# Minibinder variants against a Bet v I/major latex protein domain

A leucine just beyond a loop rich in proline and glutamate is the landmark of this site on the target, a Bet v I/Major latex protein domain-containing protein from flowering plants (Mesangiospermae). All complexes here are modelled, and all outcomes are computed rather than measured.

Target sequence: MATKSEVEVEVKSAPEKFWGAIRDSTELFPKIFPEEYKTIELLEGDGKSIGSVRLVKYAEGTPVVTFAKEKVEAVEVENKMVSYSVIDGEILNLYKNFKATLQVTPKPGAEGSLVKWTLEYDKASDEVPEPELIKEAAVKTFNGLDAYLQNN

Starting binder, 72 residues: SMTLEEGIRELEETMDKFVKARRELEAAGGKEEKLIQRFYTLLYEGHEVAREILRQHPDFDPQVFLDMIFRP

Here is the predicted structure of the unmutated complex.
Amino acid sequence: MATKSEVEVEVKSAPEKFWGAIRDSTELFPKIFPEEYKTIELLEGDGKSIGSVRLVKYAEGTPVVTFAKEKVEAVEVENKMVSYSVIDGEILNLYKNFKATLQVTPKPGAEGSLVKWTLEYDKASDEVPEPELIKEAAVKTFNGLDAYLQNN
Amino acid sequence: SMTLEEGIRELEETMDKFVKARRELEAAGGKEEKLIQRFYTLLYEGHEVAREILRQHPDFDPQVFLDMIFRP
């Protein structure tokens, strides 16, 4: 029942700048996206290395989820790639073995970056919809991060 | 595209199912795995409908959806 789904977002920020912000997201995201992230706390590790675990608490008014614990499963700094799994949270009632992979690459023939975000998951039942709201939230976050980086 | 009235009707239909699923889960003591899955599935679907209404009608008040979640 394993399923793969992805989005790709074109952003104006250079790959190194966008990737750096992703690496710093534990501290950065609650500050710049307080309507989405209430807090992000480190439970184990530094939030960057394999085995790091962080606790994301979502802002109030998010009806489906209140928190997620994310574990870093793989990191390739030279390829600007990180994979993480959700090991606890309400989303697991919908999607088992939920893993996301983010990769930042240069845009071909132009300045800017392509941000690819790939989900791997097992739907808890056939009735569970595809994770379109989750993909929309990621696209919003990546576009919002790009806008922030262009002005800072 | 949908009218605001059509969107709200779709949302009400989905959230009626959600409220029924919530009541079934509560009646079962809150721990039955299939009922928990159905509860979250319908809540997610309702959220999808509400997000599409807001996308097409930016003046839609999302409190309407929140009120439907918590109705008895």

That leucine, the target's Leu133, forms a largely nonpolar surface with Pro63, Val64, Leu94 and Pro129, bordered by glutamates. The binder lays its second helix across this surface, while its third helix reaches the target's Pro63. Every mutation is in the binder, and each variant is built on and compared with the running best, initially the starting design.

## The second helix and its neighbours

Histidine in place of Tyr40 is predicted to impair binding. The tyrosine, on the second helix, rests against the target's Glu90, Asn93 and Leu94, whereas the variant cannot be placed reliably. A smaller, more polar ring may cover this patch less well.

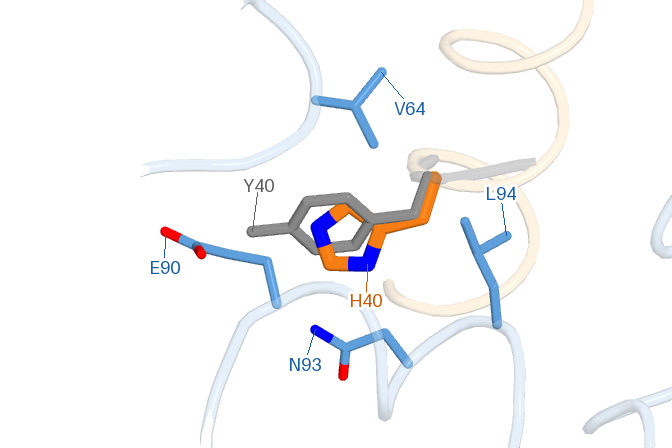
Histidine (orange) in place of Tyr40 (gray), laid onto the earlier pose, with target Val64, Glu90, Asn93 and Leu94 in blue. In every panel, a dashed line is a polar contact in that particular model; the discussion ignores those that don't recur across predictions.

Valine in place of Ile69, on the third helix, is predicted to be neutral and is not kept. The isoleucine has no steady partner, while the valine and the binder's Leu66 both meet the target's Pro63. Losses elsewhere may offset this: binder His47 leaves Pro63, and binder Arg38 gives up its salt bridge to target Glu127.

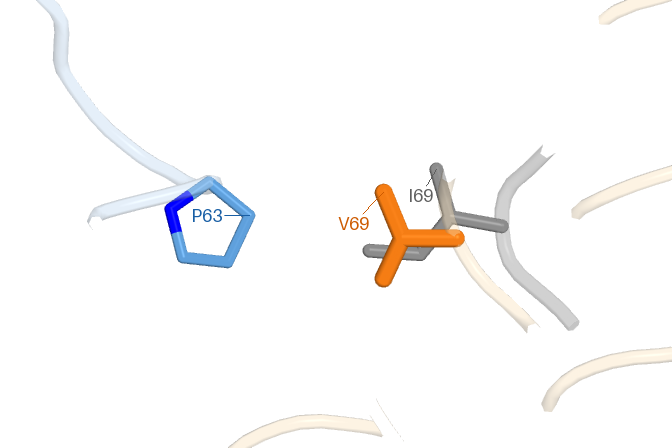
Valine in place of Ile69, with target Pro63.

Histidine in place of Gln37, together with phenylalanine in place of His47, ranks lower. In the running best, these second-helix residues lie far apart on the site, Gln37 against target Ala124 and His47 against target Pro63 and Leu133. The variant has no dependable pose, and neither mutation can be blamed alone.

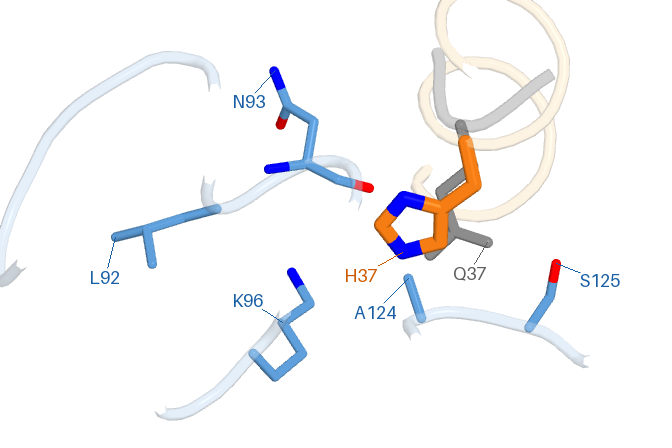
Histidine in place of Gln37, with target Asn93, Lys96, Ala124 and Ser125.

Glutamine in place of Tyr44 is expected to hurt. From the middle of the second helix, the tyrosine nestles among the target's Leu94, Pro129 and Leu133 and hydrogen bonds to the backbone of Glu132 and Leu133. The variant's placement is uncertain, but a flexible amide is probably a poor substitute for a ring among these nonpolar side chains.

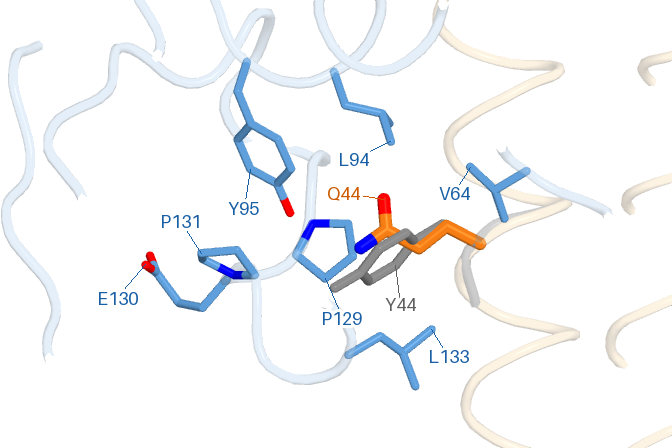
Glutamine in place of Tyr44, laid onto the earlier pose, with target Leu94, Pro129 and Leu133.

Valine in place of Ile8 leaves the ranking about where it was and is not carried forward. Neither side chain at this first-helix position makes lasting contact with the target, which plausibly explains why trimming one carbon matters so little.

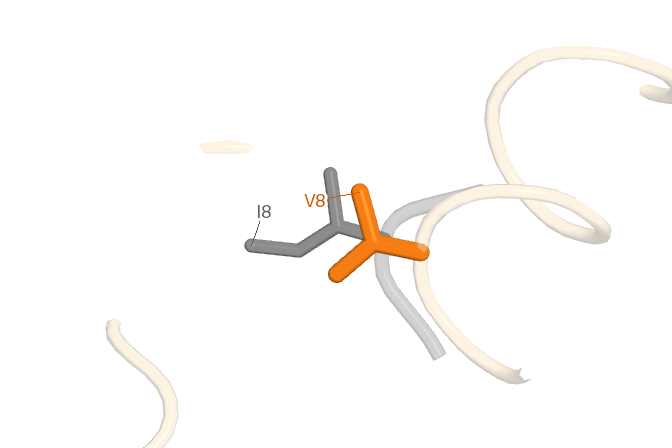
Valine in place of Ile8, with no target residue near enough to draw.

## Along the target's proline-bearing loops

A variant with aspartate in place of Glu48 and tyrosine in place of Phe65 comes out behind in the prediction. Glu48 normally leans on the target's Leu133 and Phe65 on its Pro63. The shorter acid may lose reach, or the added hydroxyl may fit poorly, but with paired mutations and no trustworthy pose the cause stays open.

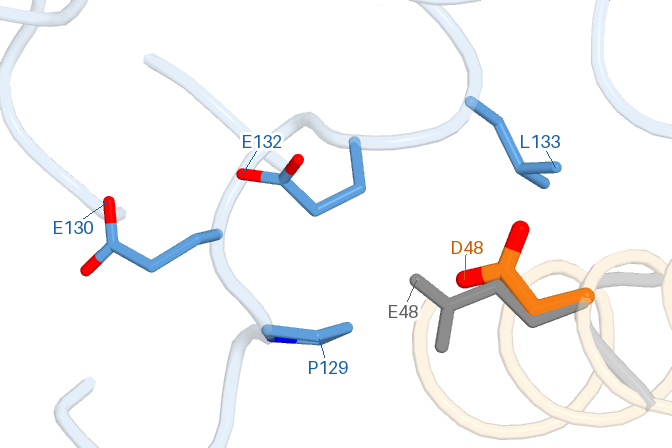
Aspartate in place of Glu48, laid onto the earlier pose, with target Pro129, Glu130, Glu132 and Leu133.

Lysine in place of Glu45 is predicted to improve binding greatly, and this variant becomes the running best. Both side chains extend from the second helix to the target's Pro129, and binder Thr41 now also meets target Val128. Because the target's Glu127 and Glu130 flank that proline, the likely gain is relief from repulsion between negative charges.

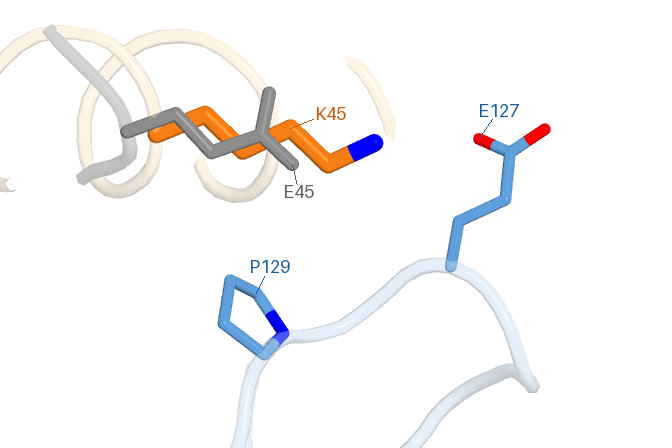
Lysine in place of Glu45, with target Glu127 and Pro129.

Asparagine in place of Leu66 makes little difference to the prediction, so leucine stays. This third-helix leucine only grazes the target's Gly61, and the asparagine only grazes its Pro63. There seems to be little nonpolar contact here for a polar side chain to spoil.

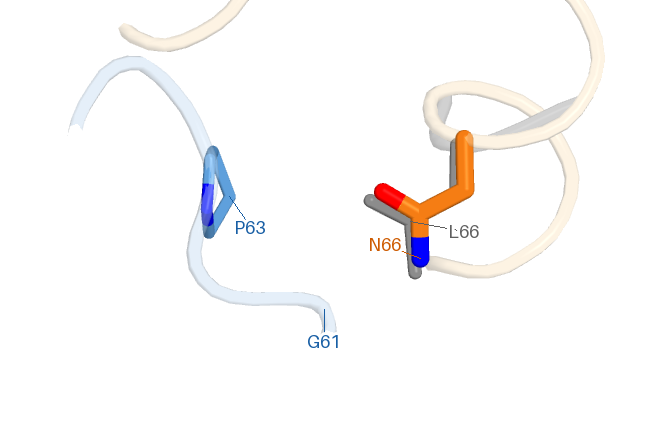
Asparagine in place of Leu66, with target Gly61 and Pro63.

## Between target Leu94 and Leu133

Methionine in place of Tyr44 is predicted to be deleterious. It keeps the tyrosine's contacts with target Leu94, Pro129 and Leu133 and adds Val64, but the hydrogen bond to the Leu133 backbone disappears. Nonpolar contact alone apparently cannot replace a rigid ring tipped with a hydroxyl.

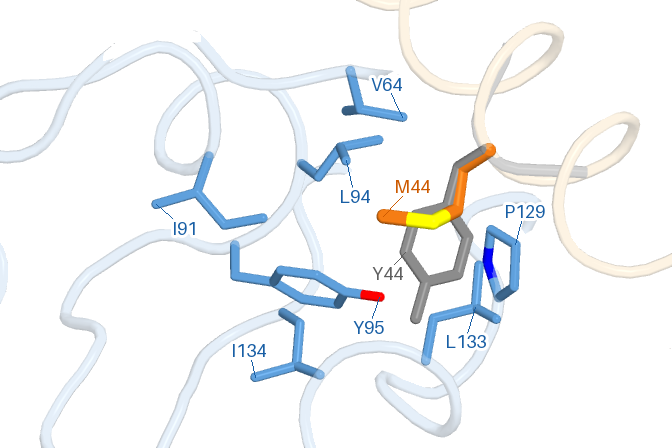
Methionine in place of Tyr44, with target Val64, Leu94, Pro129 and Leu133.

Tryptophan in place of Tyr44 also ranks lower. The larger ring retains the tyrosine's neighbours, reaches the target's Val64, Val65, Ile91 and Ile134, and hydrogen bonds to its Tyr95. However, the bond to the Leu133 backbone is lost, and binder Leu66 and Ile69 replace His47 and Phe65 against target Pro63. The extra bulk may shift the binder into a less favourable seat.

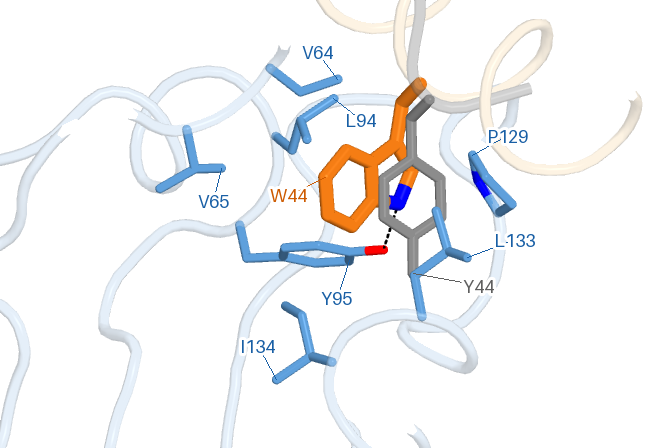
Tryptophan in place of Tyr44, with target Val64, Leu94, Tyr95, Leu133 and Ile134.

## Facing target Glu127

Glutamate in place of Thr41 is expected to hurt badly. The threonine, on the second helix, sits against the target's Glu127 and Val128, and the variant finds no convincing pose. A longer, negatively charged side chain would probably both crowd this loop and repel its glutamate.

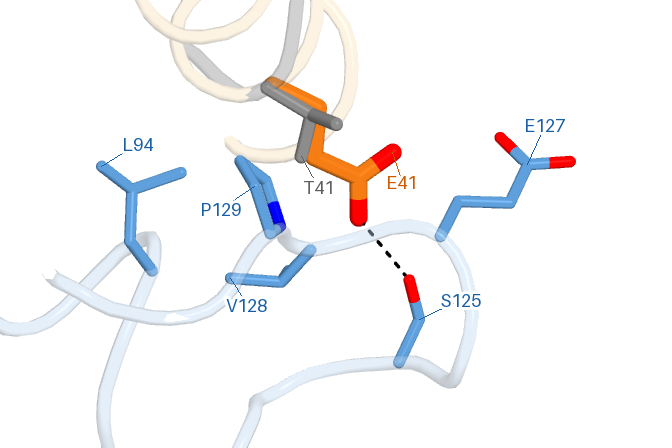
Glutamate in place of Thr41, with target Leu94, Glu127, Val128 and Pro129.

With tryptophan in place of Glu33 and histidine in place of Lys45, the binder comes out far behind in the prediction. Glu33, early in the second helix, just brushes target Lys96, while Lys45 lies on target Pro129. The modelled complex is too uncertain to show new contacts, so the loss could stem from either ring or both.

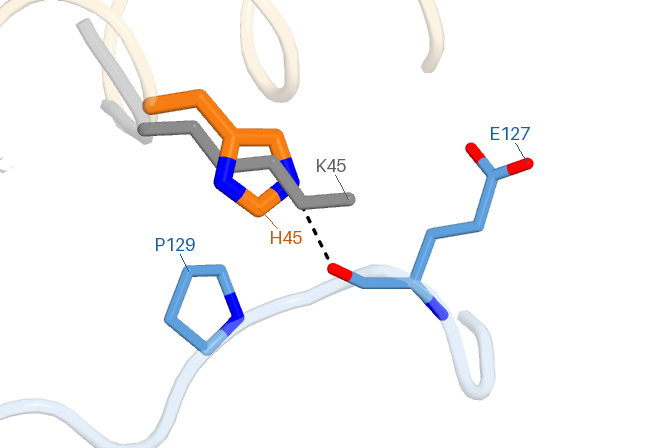
Histidine in place of Lys45, with target Glu127 and Pro129.

## Around target Leu133 and Ala124

Alanine in place of His47 is predicted to be beneficial and joins Lys45 in the running best. The histidine presses on the target's Pro63 and Leu133, whereas alanine only skims these and Val64. Binder Tyr44 gains contact with that valine, suggesting that a small side chain lets the second helix settle more comfortably.

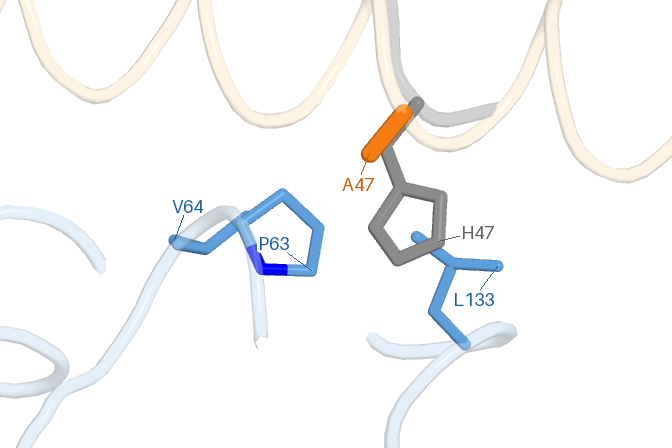
Alanine in place of His47, with target Pro63, Val64 and Leu133.

Valine in place of Gln37, combined with alanine in place of Arg51, ranks higher, and both are carried forward. Valine keeps the glutamine's contact with target Ala124, a reasonable nonpolar match. Arg51 lies along target Leu133 and forms a salt bridge with Glu136; alanine hardly reaches Leu133, and binder Arg55 takes over the bridge. Meanwhile, binder Thr41 and Tyr44 lose target Val128 and Val64, respectively. Neither mutation is tested alone, so the credit belongs to the pair.

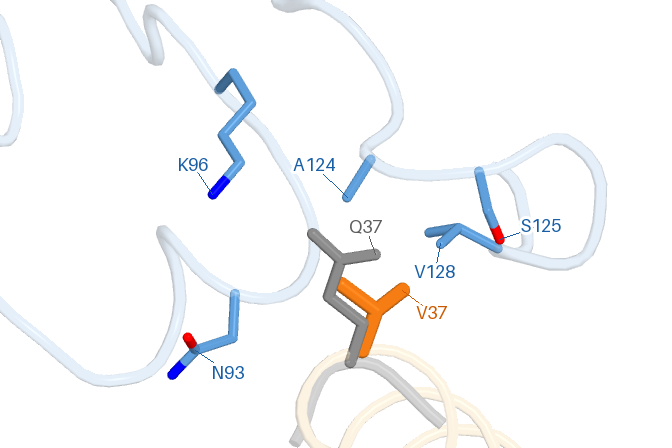
Valine in place of Gln37, with target Asn93, Lys96, Ala124 and Val128.

## The rim of the site

Valine in place of Ile36 is predicted to be neutral, and the running best keeps isoleucine. Either side chain reaches from the second helix to the target's Asn93, so the extra carbon appears dispensable.

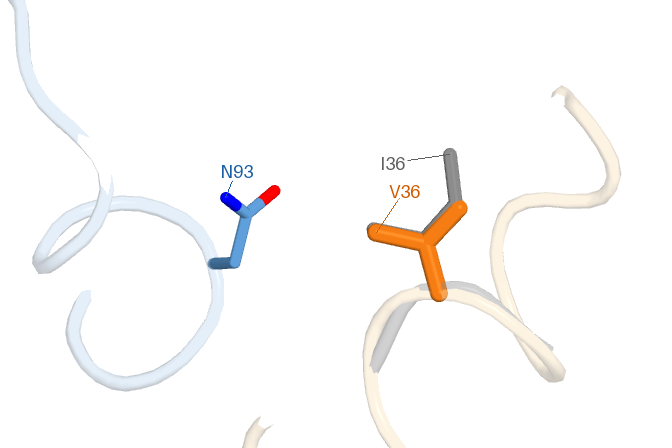
Valine in place of Ile36, with target Asn93.

Valine in place of Phe65 ranks about level and is not adopted. The ring's contact with target Pro63 vanishes, and the valine finds no regular partner. Binder Phe70 now meets target Gly61 and binder Tyr44 regains target Val64, which may compensate.

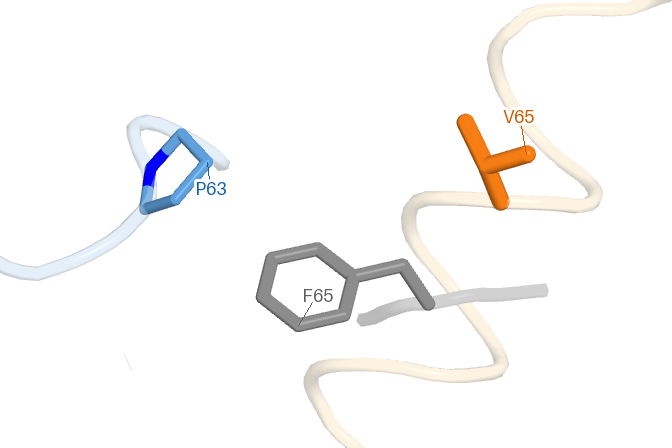
Valine in place of Phe65, with target Pro63.

## The target loop from Ala124 to Pro129

Methionine in place of Lys45 is expected neither to help nor to hurt, so lysine remains. Both lie against target Pro129, and with methionine the binder's Thr41 again touches target Val128. Since an uncharged chain does about as well, the earlier gain at this position probably owes more to removing glutamate than to adding a positive charge.

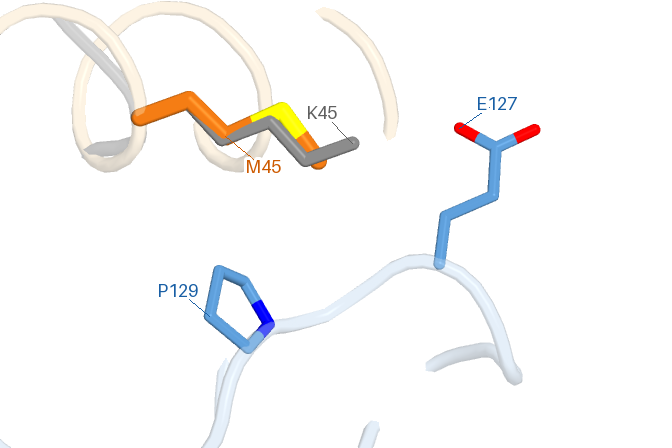
Methionine in place of Lys45, with target Glu127 and Pro129.

Lysine in place of Val37, along with tyrosine in place of Arg38, is predicted to impair binding severely. Position 37 moves from target Ala124 to Asn93, and the arginine's salt bridge with target Glu127 gives way to a glancing contact. Binder Ile36 and Phe65 also lose target Asn93 and Pro63, respectively. Binder Lys45 gains a hydrogen bond to the Glu127 backbone and binder Thr41 reaches target Val128, evidently without making up the difference. The broken salt bridge is a plausible cause, though no variant isolates it.

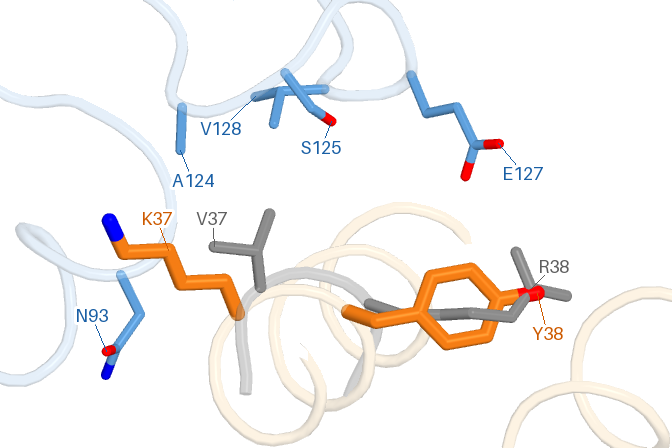
Lysine in place of Val37 and tyrosine in place of Arg38, with target Asn93, Ala124 and Glu127.

## The interface as a whole

The best design overall carries valine in place of Gln37, lysine in place of Glu45, and alanine in place of both His47 and Arg51. It comes out far ahead of the start in the prediction, and its interface is modelled with confidence.

Final binder: SMTLEEGIRELEETMDKFVKARRELEAAGGKEEKLIVRFYTLLYKGAEVAAEILRQHPDFDPQVFLDMIFRP

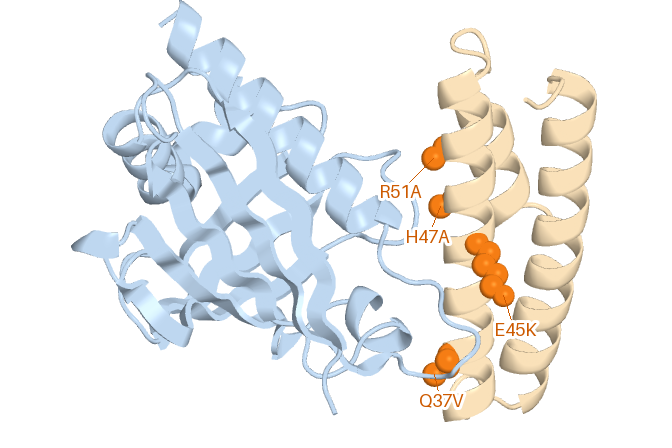
The final complex, with the target in pale blue, the binder in pale orange and side chains that differ from the start as orange spheres.

The predictions favour a binder whose second helix carries the interface through Tyr40 and Tyr44. Tyr40 covers the target's Glu90, Asn93 and Leu94 and ranks above histidine. Tyr44 combines a ring among target Leu94, Pro129 and Leu133 with a hydrogen bond to the backbone, and it ranks above glutamine, methionine and tryptophan.

Beside the target's acidic loop, they favour threonine at binder position 41 and a long, flexible, non-acidic chain such as lysine or methionine at 45. Alanine suits position 47, and valine at 37 with alanine at 51 is favoured as a pair. Binder Arg38 and Arg55 flank the interface with salt bridges to target Glu127 and Glu136, while binder positions 8, 36, 65, 66 and 69 tolerate the single mutations tried.

The clearest thing to avoid is glutamate at binder position 41 or 45, facing the target's own negative charges. The pairings of Trp33 with His45 and Lys37 with Tyr38 in the binder are also strongly disfavoured. Added contact is no guarantee of better predicted binding: tryptophan at 44 touches more of the target and ranks lower, while alanine at 47 touches it only lightly and ranks higher.